Q: The target is peptide methionine sulfoxide reductase MsrA: MLFFRKRAEMPAPDQILPGRPTPLPTAERHFVNGRPLKGPYPEGIETALFGLGCFWGAERKFWQLGDGIWVTAVGYAAGTTPNPTYEEVCTGLTGHNEVVLVAYDPAAMPFERLLKTFWESHDPTQGMRQGNDVGTQYRSGLYVADAERRAQAEASRDAYGEALRAKGYGPITTEIRDPGPFYFAEAYHQQYLAKNPAGYCGLGGTGVACPIGTGVRNAAE

The starting minibinder is: QDEDEEEDEEEEEEILQMLRKILIAMLKELKKNNALSEEEKDKIESKLVRLYLYLRKEIIFAFALR

Computed backbone of the complex, before any changes:
Amino acid sequence: MLFFRKRAEMPAPDQILPGRPTPLPTAERHFVNGRPLKGPYPEGIETALFGLGCFWGAERKFWQLGDGIWVTAVGYAAGTTPNPTYEEVCTGLTGHNEVVLVAYDPAAMPFERLLKTFWESHDPTQGMRQGNDVGTQYRSGLYVADAERRAQAEASRDAYGEALRAKGYGPITTEIRDPGPFYFAEAYHQQYLAKNPAGYCGLGGTGVACPIGTGVRNAAE
Amino acid sequence: QDEDEEEDEEEEEEILQMLRKILIAMLKELKKNNALSEEEKDKIESKLVRLYLYLRKEIIFAFALR
């Protein structure tokens, strides 16, 4: 047996779990910086959602960027089931991805730096998995509502895809689209690795540098 | 020929698919129940999802030992 048995697949419409009408309770404040976790966020703050595998390690990658990051939160998006629980997402029957919501000040933290962090922090060629984490909830995803930001994200995918191909990787499988609804994960999951320093999340990149952030080709404009 | 490995993978997938169908059917019937409050339904749903995850893990582990 050379590889994983069958690849995880997105659930069919008749396999979607029903969910619930009301949001799950979650943390009131970010554990690391004390700011309110939920919006509305201050004027000038933008948001983006990033799926790059287990959201414990993914969230830490973004809050560690420091100045210009207003708040991070973990949750579920890009699927169907309303207000899913973590356990429901783990079934693969909600269609949701594990994502990090990043609320940021683009004047202090350019979107290109979030993109560079995203691309360099995981392997975006693995489809419905990330490392040893197999499942559609671990797929690579980049979700922004603003069309200009989506164009920047698509340009960065093309640039990083060229760098990866030059190093023998396959095509990028990252989905890039409008986020749709974001559902906050349970309080236990928020800033998990800050609250549990001995915790583990084996998130790592390819070792291939992303050529964006500064000096990126004008495709990102 | 890898017929034995292919047979095990097909058997495993058939069992897992049956488990998924059972969970979905039970949840659909639960949502139709007019005698239970939404809170009661949520508690039962959580237990059913937890049972599903446990059984799925045990099935995968059992086939990995073959």
């Amino acid at each position: 047996m050379l590889f994983f048995r069958k690849r995880a697949e997105m659930p069919a419409p008749d396999q979607i779990l029903p969910g619930r009408p009301t949001p799950l309770p979650t943390a009131e404040r970010h554990f690391v910086n004390g700011r309110p976790l939920k919006g509305p966020y201050p004027e000038g703050i933008e948001t983006a959602l990033f799926g790059l595998g287990c959201f414990w390690g993914a969230e830490r990658k973004f809050w560690q960027l420091g100045d210009g990051i207003w708040v991070t939160a973990v949750g579920y998006a890009a699927g169907t089931t309303p207000n899913p629980t973590y356990e429901e997402v783990c079934t693969g029957l909600t269609g949701h991805n594990e994502v990090v919501l990043v609320a940021y000040d683009p004047a202090a933290m350019p979107f290109e730096r979030l993109l560079k962090t995203f691309w360099e922090s995981h392997d975006p060629t693995q489809g419905m998995r990330q490392g040893n984490d197999v499942g559609t909830q671990y797929r690579s995803g980049l979700y922004v509502a603003d069309a200009e930001r989506r164009a920047q994200a698509e340009a960065s995918r093309d640039a990083y895809g060229e760098a990866l191909r030059a190093k023998g990787y396959g095509p990028i499988t990252t989905e890039i689209r409008d986020p749709g609804p974001f559902y906050f994960a349970e309080a236990y999951h928020q800033q998990y690795l800050a609250k549990n320093p001995a915790g583990y999340c084996g998130l790592g990149g390819t070792g291939v540098a992303c050529p964006i952030g500064t000096g990126v080709r004008n495709a990102a404009e | 020929q890898d017929e034995d490995e292919e047979e095990d993978e097909e058997e495993e997938e058939e069992i897992l698919q049956m488990l998924r169908k059972i969970l979905i059917a039970m949840l659909k019937e639960l949502k139709k129940n007019n005698a239970l409050s939404e809170e009661e339904k949520d508690k039962i749903e959580s237990k059913l999802v937890r049972l599903y995850l446990y059984l799925r893990k045990e099935i995968i582990f059992a086939f990995a030992l073959r």

A: Nothing here was measured; every structure and every effect on binding is a model's prediction.

Q: What happens to affinity when E9D and E45Q are introduced into the binder?

A: Predicted affinity rises sharply. Glu45, on the binder's second helix, paired with target Arg20 but sat near the like-charged Glu88. Neutral Gln45 hydrogen-bonds to Glu88 and the Pro18 backbone. On the first helix, Asp9 and Glu12 lose touch with target Arg5. Relief of repulsion probably drives the gain, though the mutations came together. This mutant becomes the current lead.

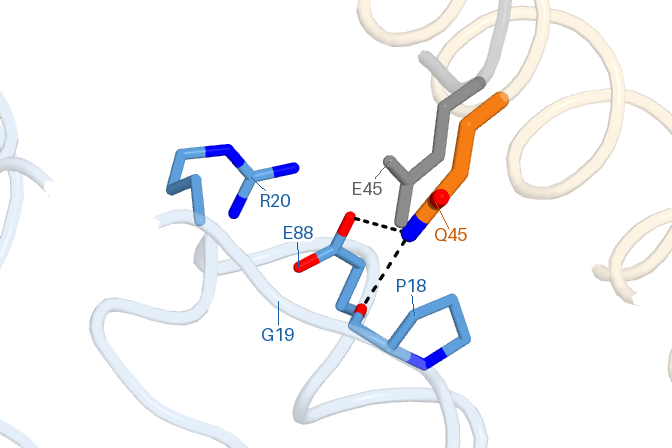
E45Q near target Pro18, Arg20 and Glu88, with the old side chain gray, the new one orange and target residues blue. In every panel, a dashed line is a polar contact in that particular model; only those that persist from model to model count as bonds in the text.

Q: If we introduce I24S and K31Y, should we expect improvement?

A: No, expect a steep decline. Binder Ile24 rested against target Gln15, while the small, polar Ser24 only grazes Asp14. Tyr31 keeps the lysine's contact with target Pro18, but the binder moves and its Gln45 loses the Pro18 backbone bond. Lost nonpolar bulk at position 24 may be responsible.

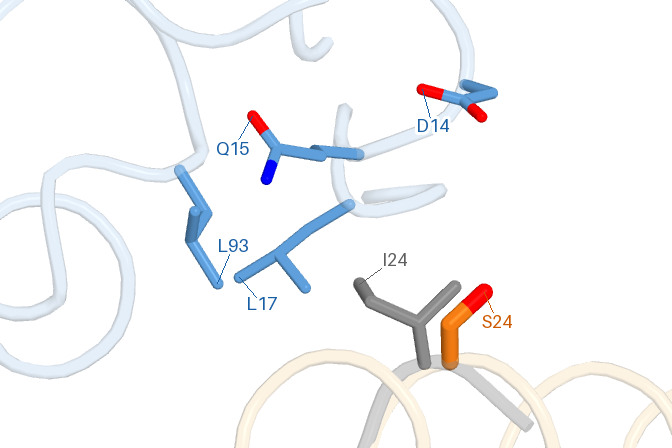
I24S near target Asp14 and Gln15.

Q: Is my colleague right that the Q45K, Y54F, L65M mutant binds more poorly than the current lead?

A: Yes, according to the predictions. Binder Lys45 trades the glutamine's hydrogen bonds for a bond to the target's Gly19 backbone, and brings positive charge near target Arg20. Binder Lys31 also leaves Pro18. Positions 54 and 65 make no lasting contact, so repulsion is the likeliest cause.

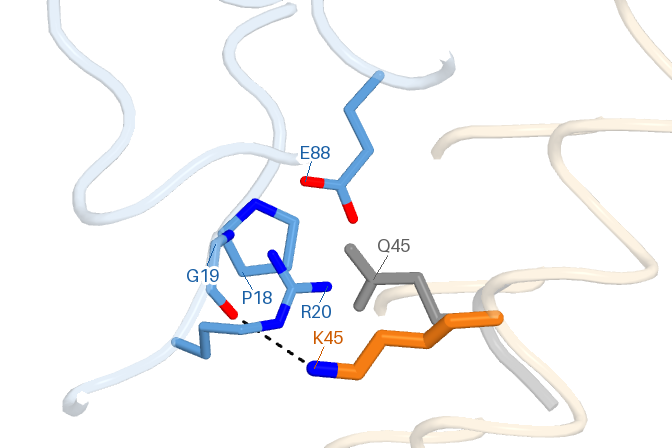
Q45K near target Gly19, Arg20 and Glu88.

Q: What is the impact of Q1P, E6K and S46D on binding strength?

A: Predicted strength is essentially unaffected. Binder positions 1 and 6 stay off the interface. Ser46 only brushed target Glu87, and Asp46 lies near the like-charged Glu88 without evident cost. The current lead stays.

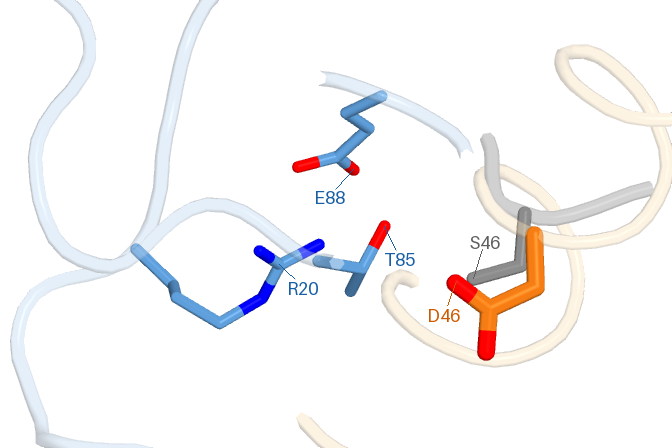
S46D near target Glu88.

Q: Is the K21N, I24V, I60E mutant an improvement over the current lead?

A: Yes, a predicted improvement. Binder Lys21 had no steady partner, but Asn21 hydrogen-bonds to target Gln15, as binder Gln17 now does too. Amides suit that residue because they both donate and accept hydrogen bonds. Val24 preserves the isoleucine's contact with Gln15, and Glu60 reaches target Arg5, which Ile60 did not. The credit cannot be divided, and all three are carried into the new current lead.

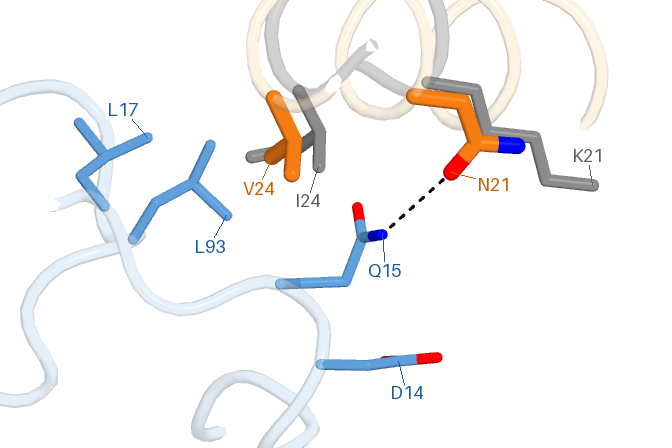
I24V and K21N near target Asp14 and Gln15.

Q: Is the D9Q, R20K, R50Q mutant predicted to bind more strongly?

A: No, it appears weaker. Binder Gln50 still hydrogen-bonds to target Glu87 but lacks the arginine's salt bridge, a plausible cost. Lys20 keeps the contact with target Leu93, while Gln9 only skims target Lys6, where Asp9 rested. Binder Gln17 and Asn21 also release Gln15, and Leu23 leaves target Leu17.

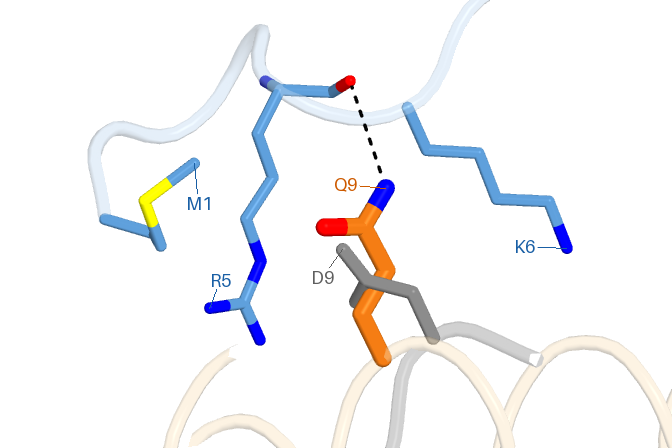
D9Q near target Met1, Arg5 and Lys6.

Q: What happens to affinity with E13L, L53S and E60Y?

A: Modelled affinity falls, and the binder settles differently. Its Leu13 meets target Lys6 to Ala8 and Val134, where the glutamate had no partner, and Tyr60 trades Arg5 for Asn132. Ser53 keeps target Glu87 but loses the leucine's contacts with Cys90 and Thr91. New polar contacts elsewhere apparently cannot offset this and the release of target Gln15 and Leu17.

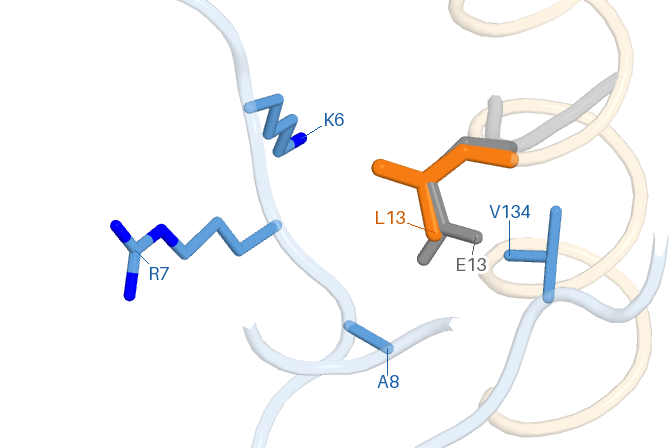
E13L near target Lys6, Arg7, Ala8 and Val134, with the old binder overlaid on the new pose.

Q: Should we expect E13I, D42R and F61H to improve the binder?

A: No, expect a large decline. Binder Asp42 formed a salt bridge with target Arg20; Arg42 hardly reaches it and would tend to repel it. Ile13 only grazes target Phe3, and position 61 stays unengaged. The binder repositions, gaining a salt bridge to target Asp14 but losing its Gln15 bonds and Leu17 contact. The charge reversal is the main suspect.

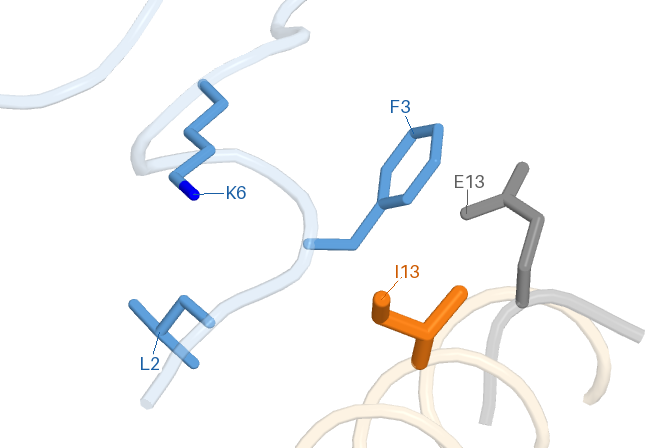
E13I near target Leu2, Phe3 and Lys6.

Q: My colleague thinks the E12Y, R50Q, L53F mutant binds more poorly. Is that so?

A: Yes, the predictions agree. Binder Gln50 again forfeits the salt bridge to target Glu87. Phe53 covers Glu87, Cys90 and Thr91 as the leucine did, but its bulk may disturb its neighbours: Val49 leaves Glu88, and Arg56 loses its bonds to the target backbone. New contacts from binder Tyr12 and Phe63 to target Phe3 do not compensate.

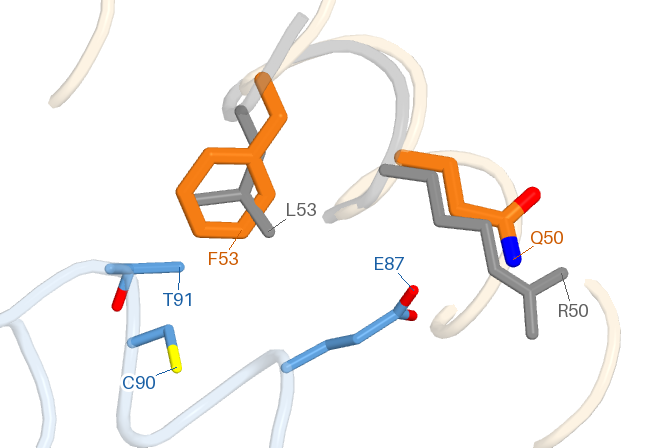
L53F and R50Q near target Glu87, Cys90 and Thr91.

Q: How do K31A and E38Q affect binding strength?

A: It is predicted to stay about level. Binder Ala31 still touches target Pro18 but lacks the lysine's bond to the Gly19 backbone, and Gln45 loses its Pro18 bond. Gln38 adds a contact with target Pro21. Either those bonds matter little or the new contact offsets them. Neither mutation is kept.

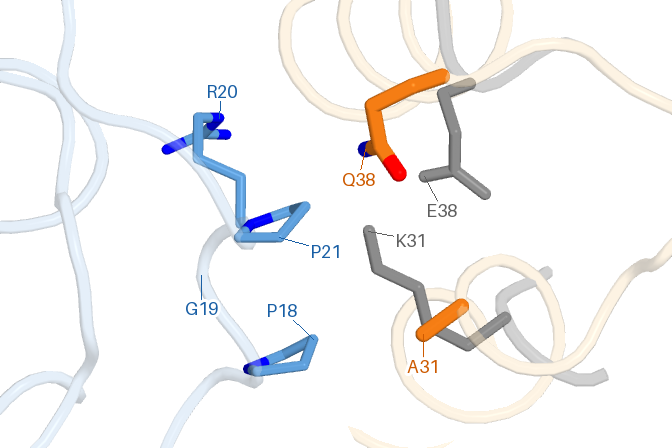
K31A and E38Q near target Pro18, Gly19 and Pro21.

Q: Do Q1P and S46D, without E6K, improve on the current lead?

A: No, the mutant is predicted to be on par, and the current lead stays. Binder position 1 remains unengaged, and Asp46 loses the serine's faint contact with target Glu87. Both positions seem peripheral.

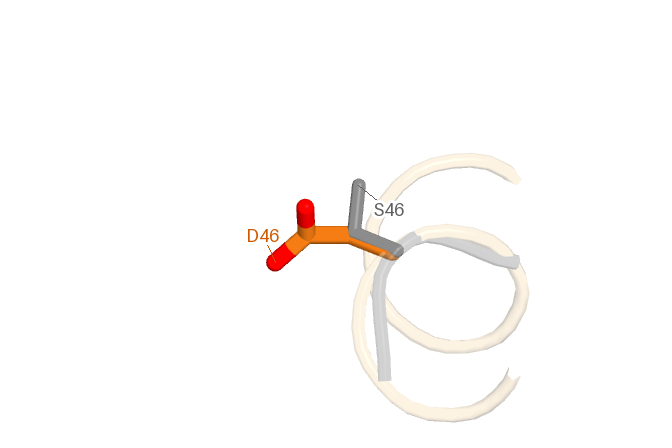
S46D, with no target residue close enough to draw.

Q: Is the V49K, R50Y mutant predicted to bind more strongly?

A: No, it appears far weaker, and no reliable placement on the target emerges. Binder Val49 nestled against target Glu87 and Glu88, while Arg50 paired with Glu87. Lysine might seem suited to those acids, but may fit poorly in the valine's place, and tyrosine cannot form the salt bridge. Without a trustworthy structure, these remain guesses.

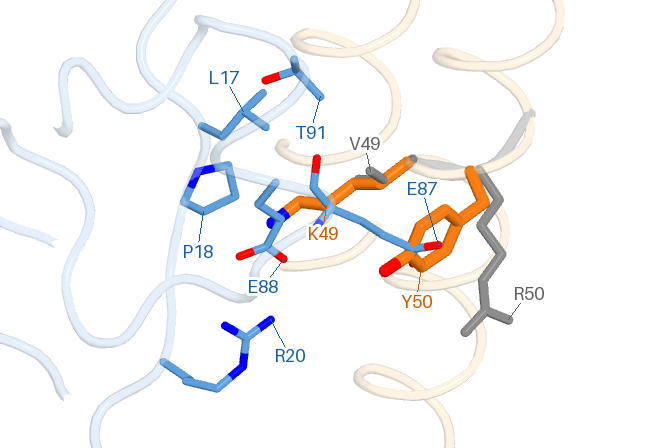
V49K and R50Y overlaid on the earlier design's pose, near target Glu87 and Glu88.

Q: What happens to affinity with L23F and E60Q?

A: Predicted affinity falls. Binder Phe23 keeps the leucine's contact with target Leu17 and adds Leu93, but the binder is displaced, losing its Gln15 bonds and the contact between Leu27 and target Pro18. The ring may be too large. Neutral Gln60 also lets go of target Arg5.

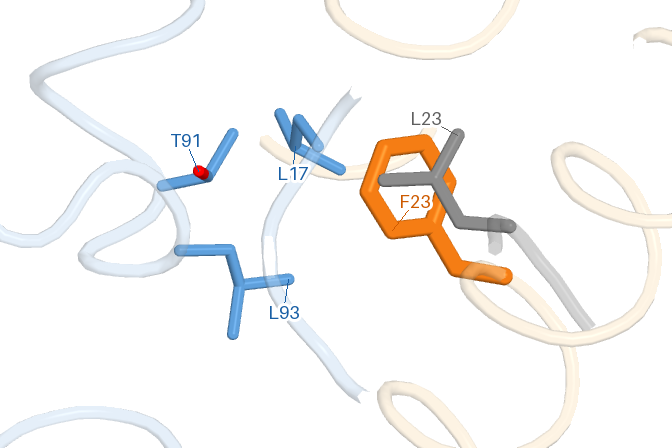
L23F near target Leu17 and Leu93.

Q: If we introduce Q45M, R56I and F61R, should we expect improvement?

A: No, expect no meaningful change. Binder Met45 only skims the glutamine's partners, Ile56 loses the arginine's bonds to the target's Cys90 and Thr91 backbone, and position 61 stays unengaged. Binder Gln17 releases Gln15, while Asp42 sits more snugly against target Arg20. The lost hydrogen bonds seem dispensable here, so being uncharged may matter more at position 45. The current lead stays.

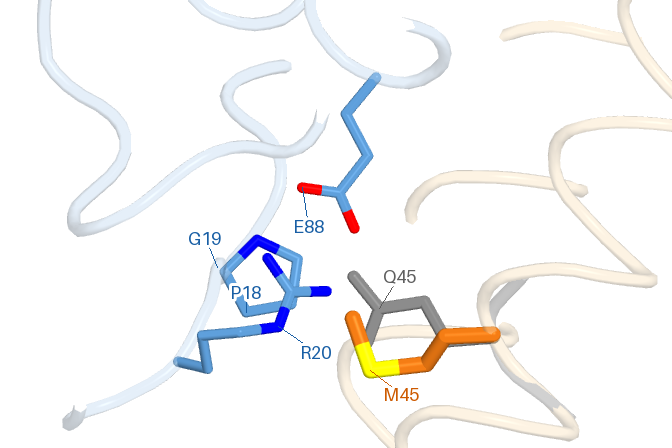
Q45M near target Pro18, Gly19, Arg20 and Glu88.

Q: Is my colleague right that the E13R, L23V, K31E mutant binds more poorly?

A: Yes, it is modelled as weaker. The shorter Val23 no longer reaches target Leu17, and the previously unengaged position 13 now puts positive charge near target Arg7. Either could hurt. Binder Glu31 keeps Pro18 but loses the Gly19 bond, and Gln17 and Gln45 shed hydrogen bonds too, although Glu60 gains a salt bridge to target Lys6.

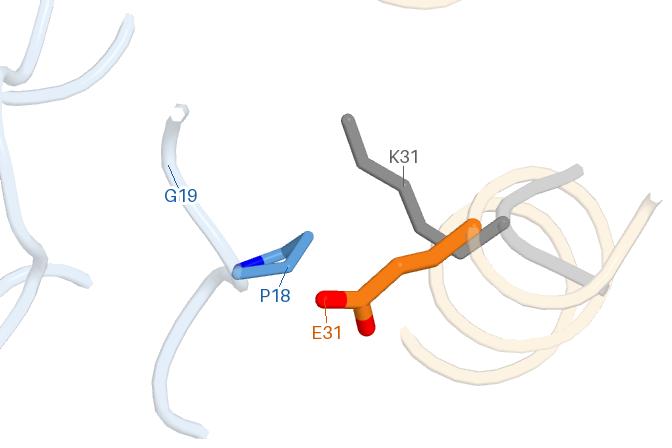
K31E near target Pro18 and Gly19.

Q: What is the impact of Q17Y, R56Y and E60Q?

A: Computed binding strength decreases. Binder Tyr17 loses the hydrogen bond to target Gln15, Tyr56 loses those to the Cys90 and Thr91 backbone, and Gln60 leaves Arg5. The Gln17 and Arg56 bonds were lost earlier without net cost, so suspicion falls on the missing charge at 60 or the aromatic rings.

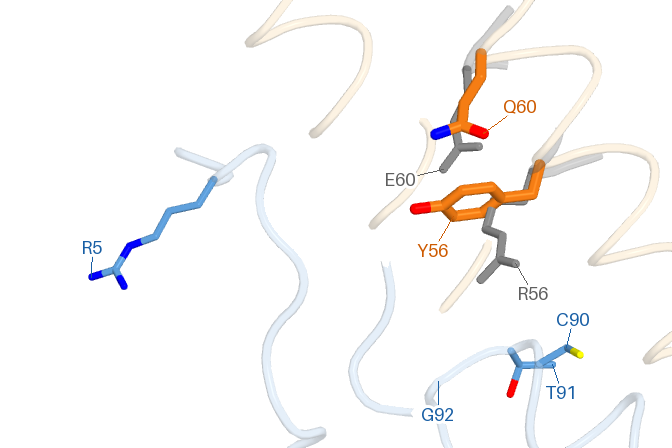
R56Y and E60Q near target Arg5, Cys90 and Thr91.

Q: Is the Q45F, F63I mutant an improvement over the current lead?

A: No, it is a predicted step backward. Binder Phe45 lies against target Pro18 without the glutamine's hydrogen bonds, and Ile63 just grazes target Arg5. Binder Leu23 leaves Leu17, though Glu60 pairs with target Lys6. Since methionine was tolerated at 45, the rigid ring is a likelier problem than the missing bonds.

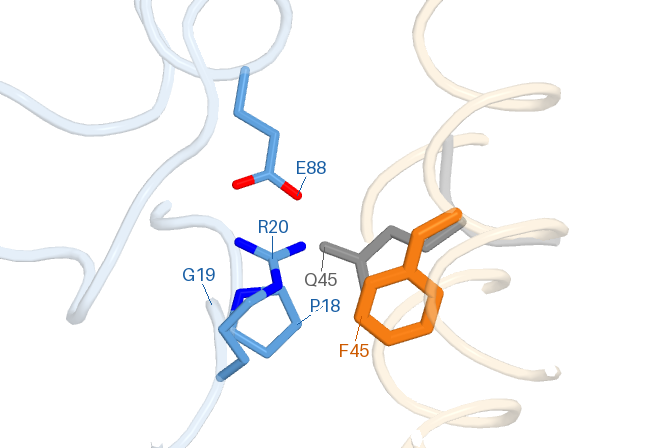
Q45F near target Pro18 and Glu88.

Q: Is the E12K, R20M, F61Y mutant predicted to bind more strongly?

A: No, it appears weaker. Binder Met20 keeps the arginine's contact with target Leu93 and also leans on Gln15, possibly displacing binder Gln17 and Asn21, which lose their bonds there. Leu23 leaves target Leu17 as well. Lys12 only brushes target Arg5, and Tyr61 stays unengaged.

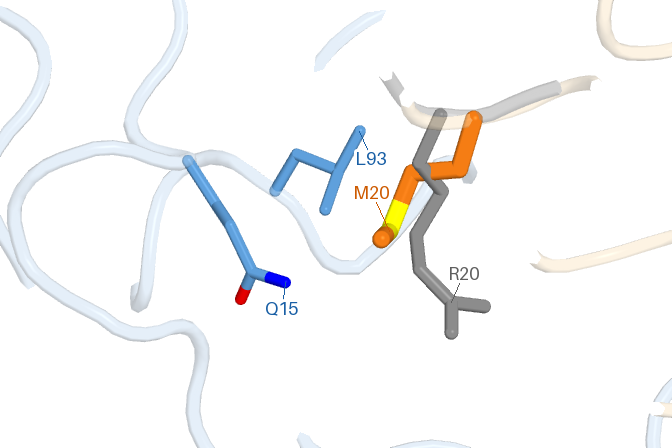
R20M near target Gln15 and Leu93.

Q: Which design is best overall?

A: The one carrying E9D, K21N, I24V, E45Q and I60E, predicted to bind far better than the start, with a confidently modelled interface: QDEDEEEDDEEEEEILQMLRNILVAMLKELKKNNALSEEEKDKIQSKLVRLYLYLRKEIEFAFALR

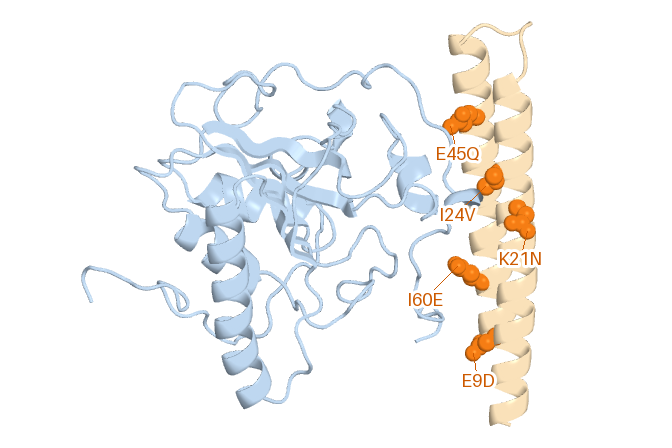
The final complex, with the target pale blue, the binder pale orange and side chains that differ from the start as orange spheres.

Q: What does this target want from a binder?

A: Every mutant combined changes, so individual preferences are inferences. On the binder's first helix, the predictions favor amides at 21 and, less strictly, 17 facing target Gln15, with a branched nonpolar residue at 24. They also favor leucines at 23 and 27 against target Leu17 and Pro18, and arginine at 20 over Leu93.

On the second helix, they favor Asp42 opposite target Arg20, Arg50 opposite Glu87 and Glu60 near Arg5. Val49, Tyr52 and Leu53 provide close packing along the target's Glu87 to Thr91 stretch. Position 45, between target Arg20 and Glu88, does best uncharged and flexible, as with glutamine. Binder positions 1 and 46 are forgiving, and the backbone bonds from 31 and 56 appear dispensable.

The predictions argue against either charge at 45, positive charge at 42, removing the charge at 50 or 60, and shrinking 23 or 53. Aromatic rings at 23, 45 or 53 also fare poorly, and extra contacts near the target's N-terminus do not make up for disturbing the main interface.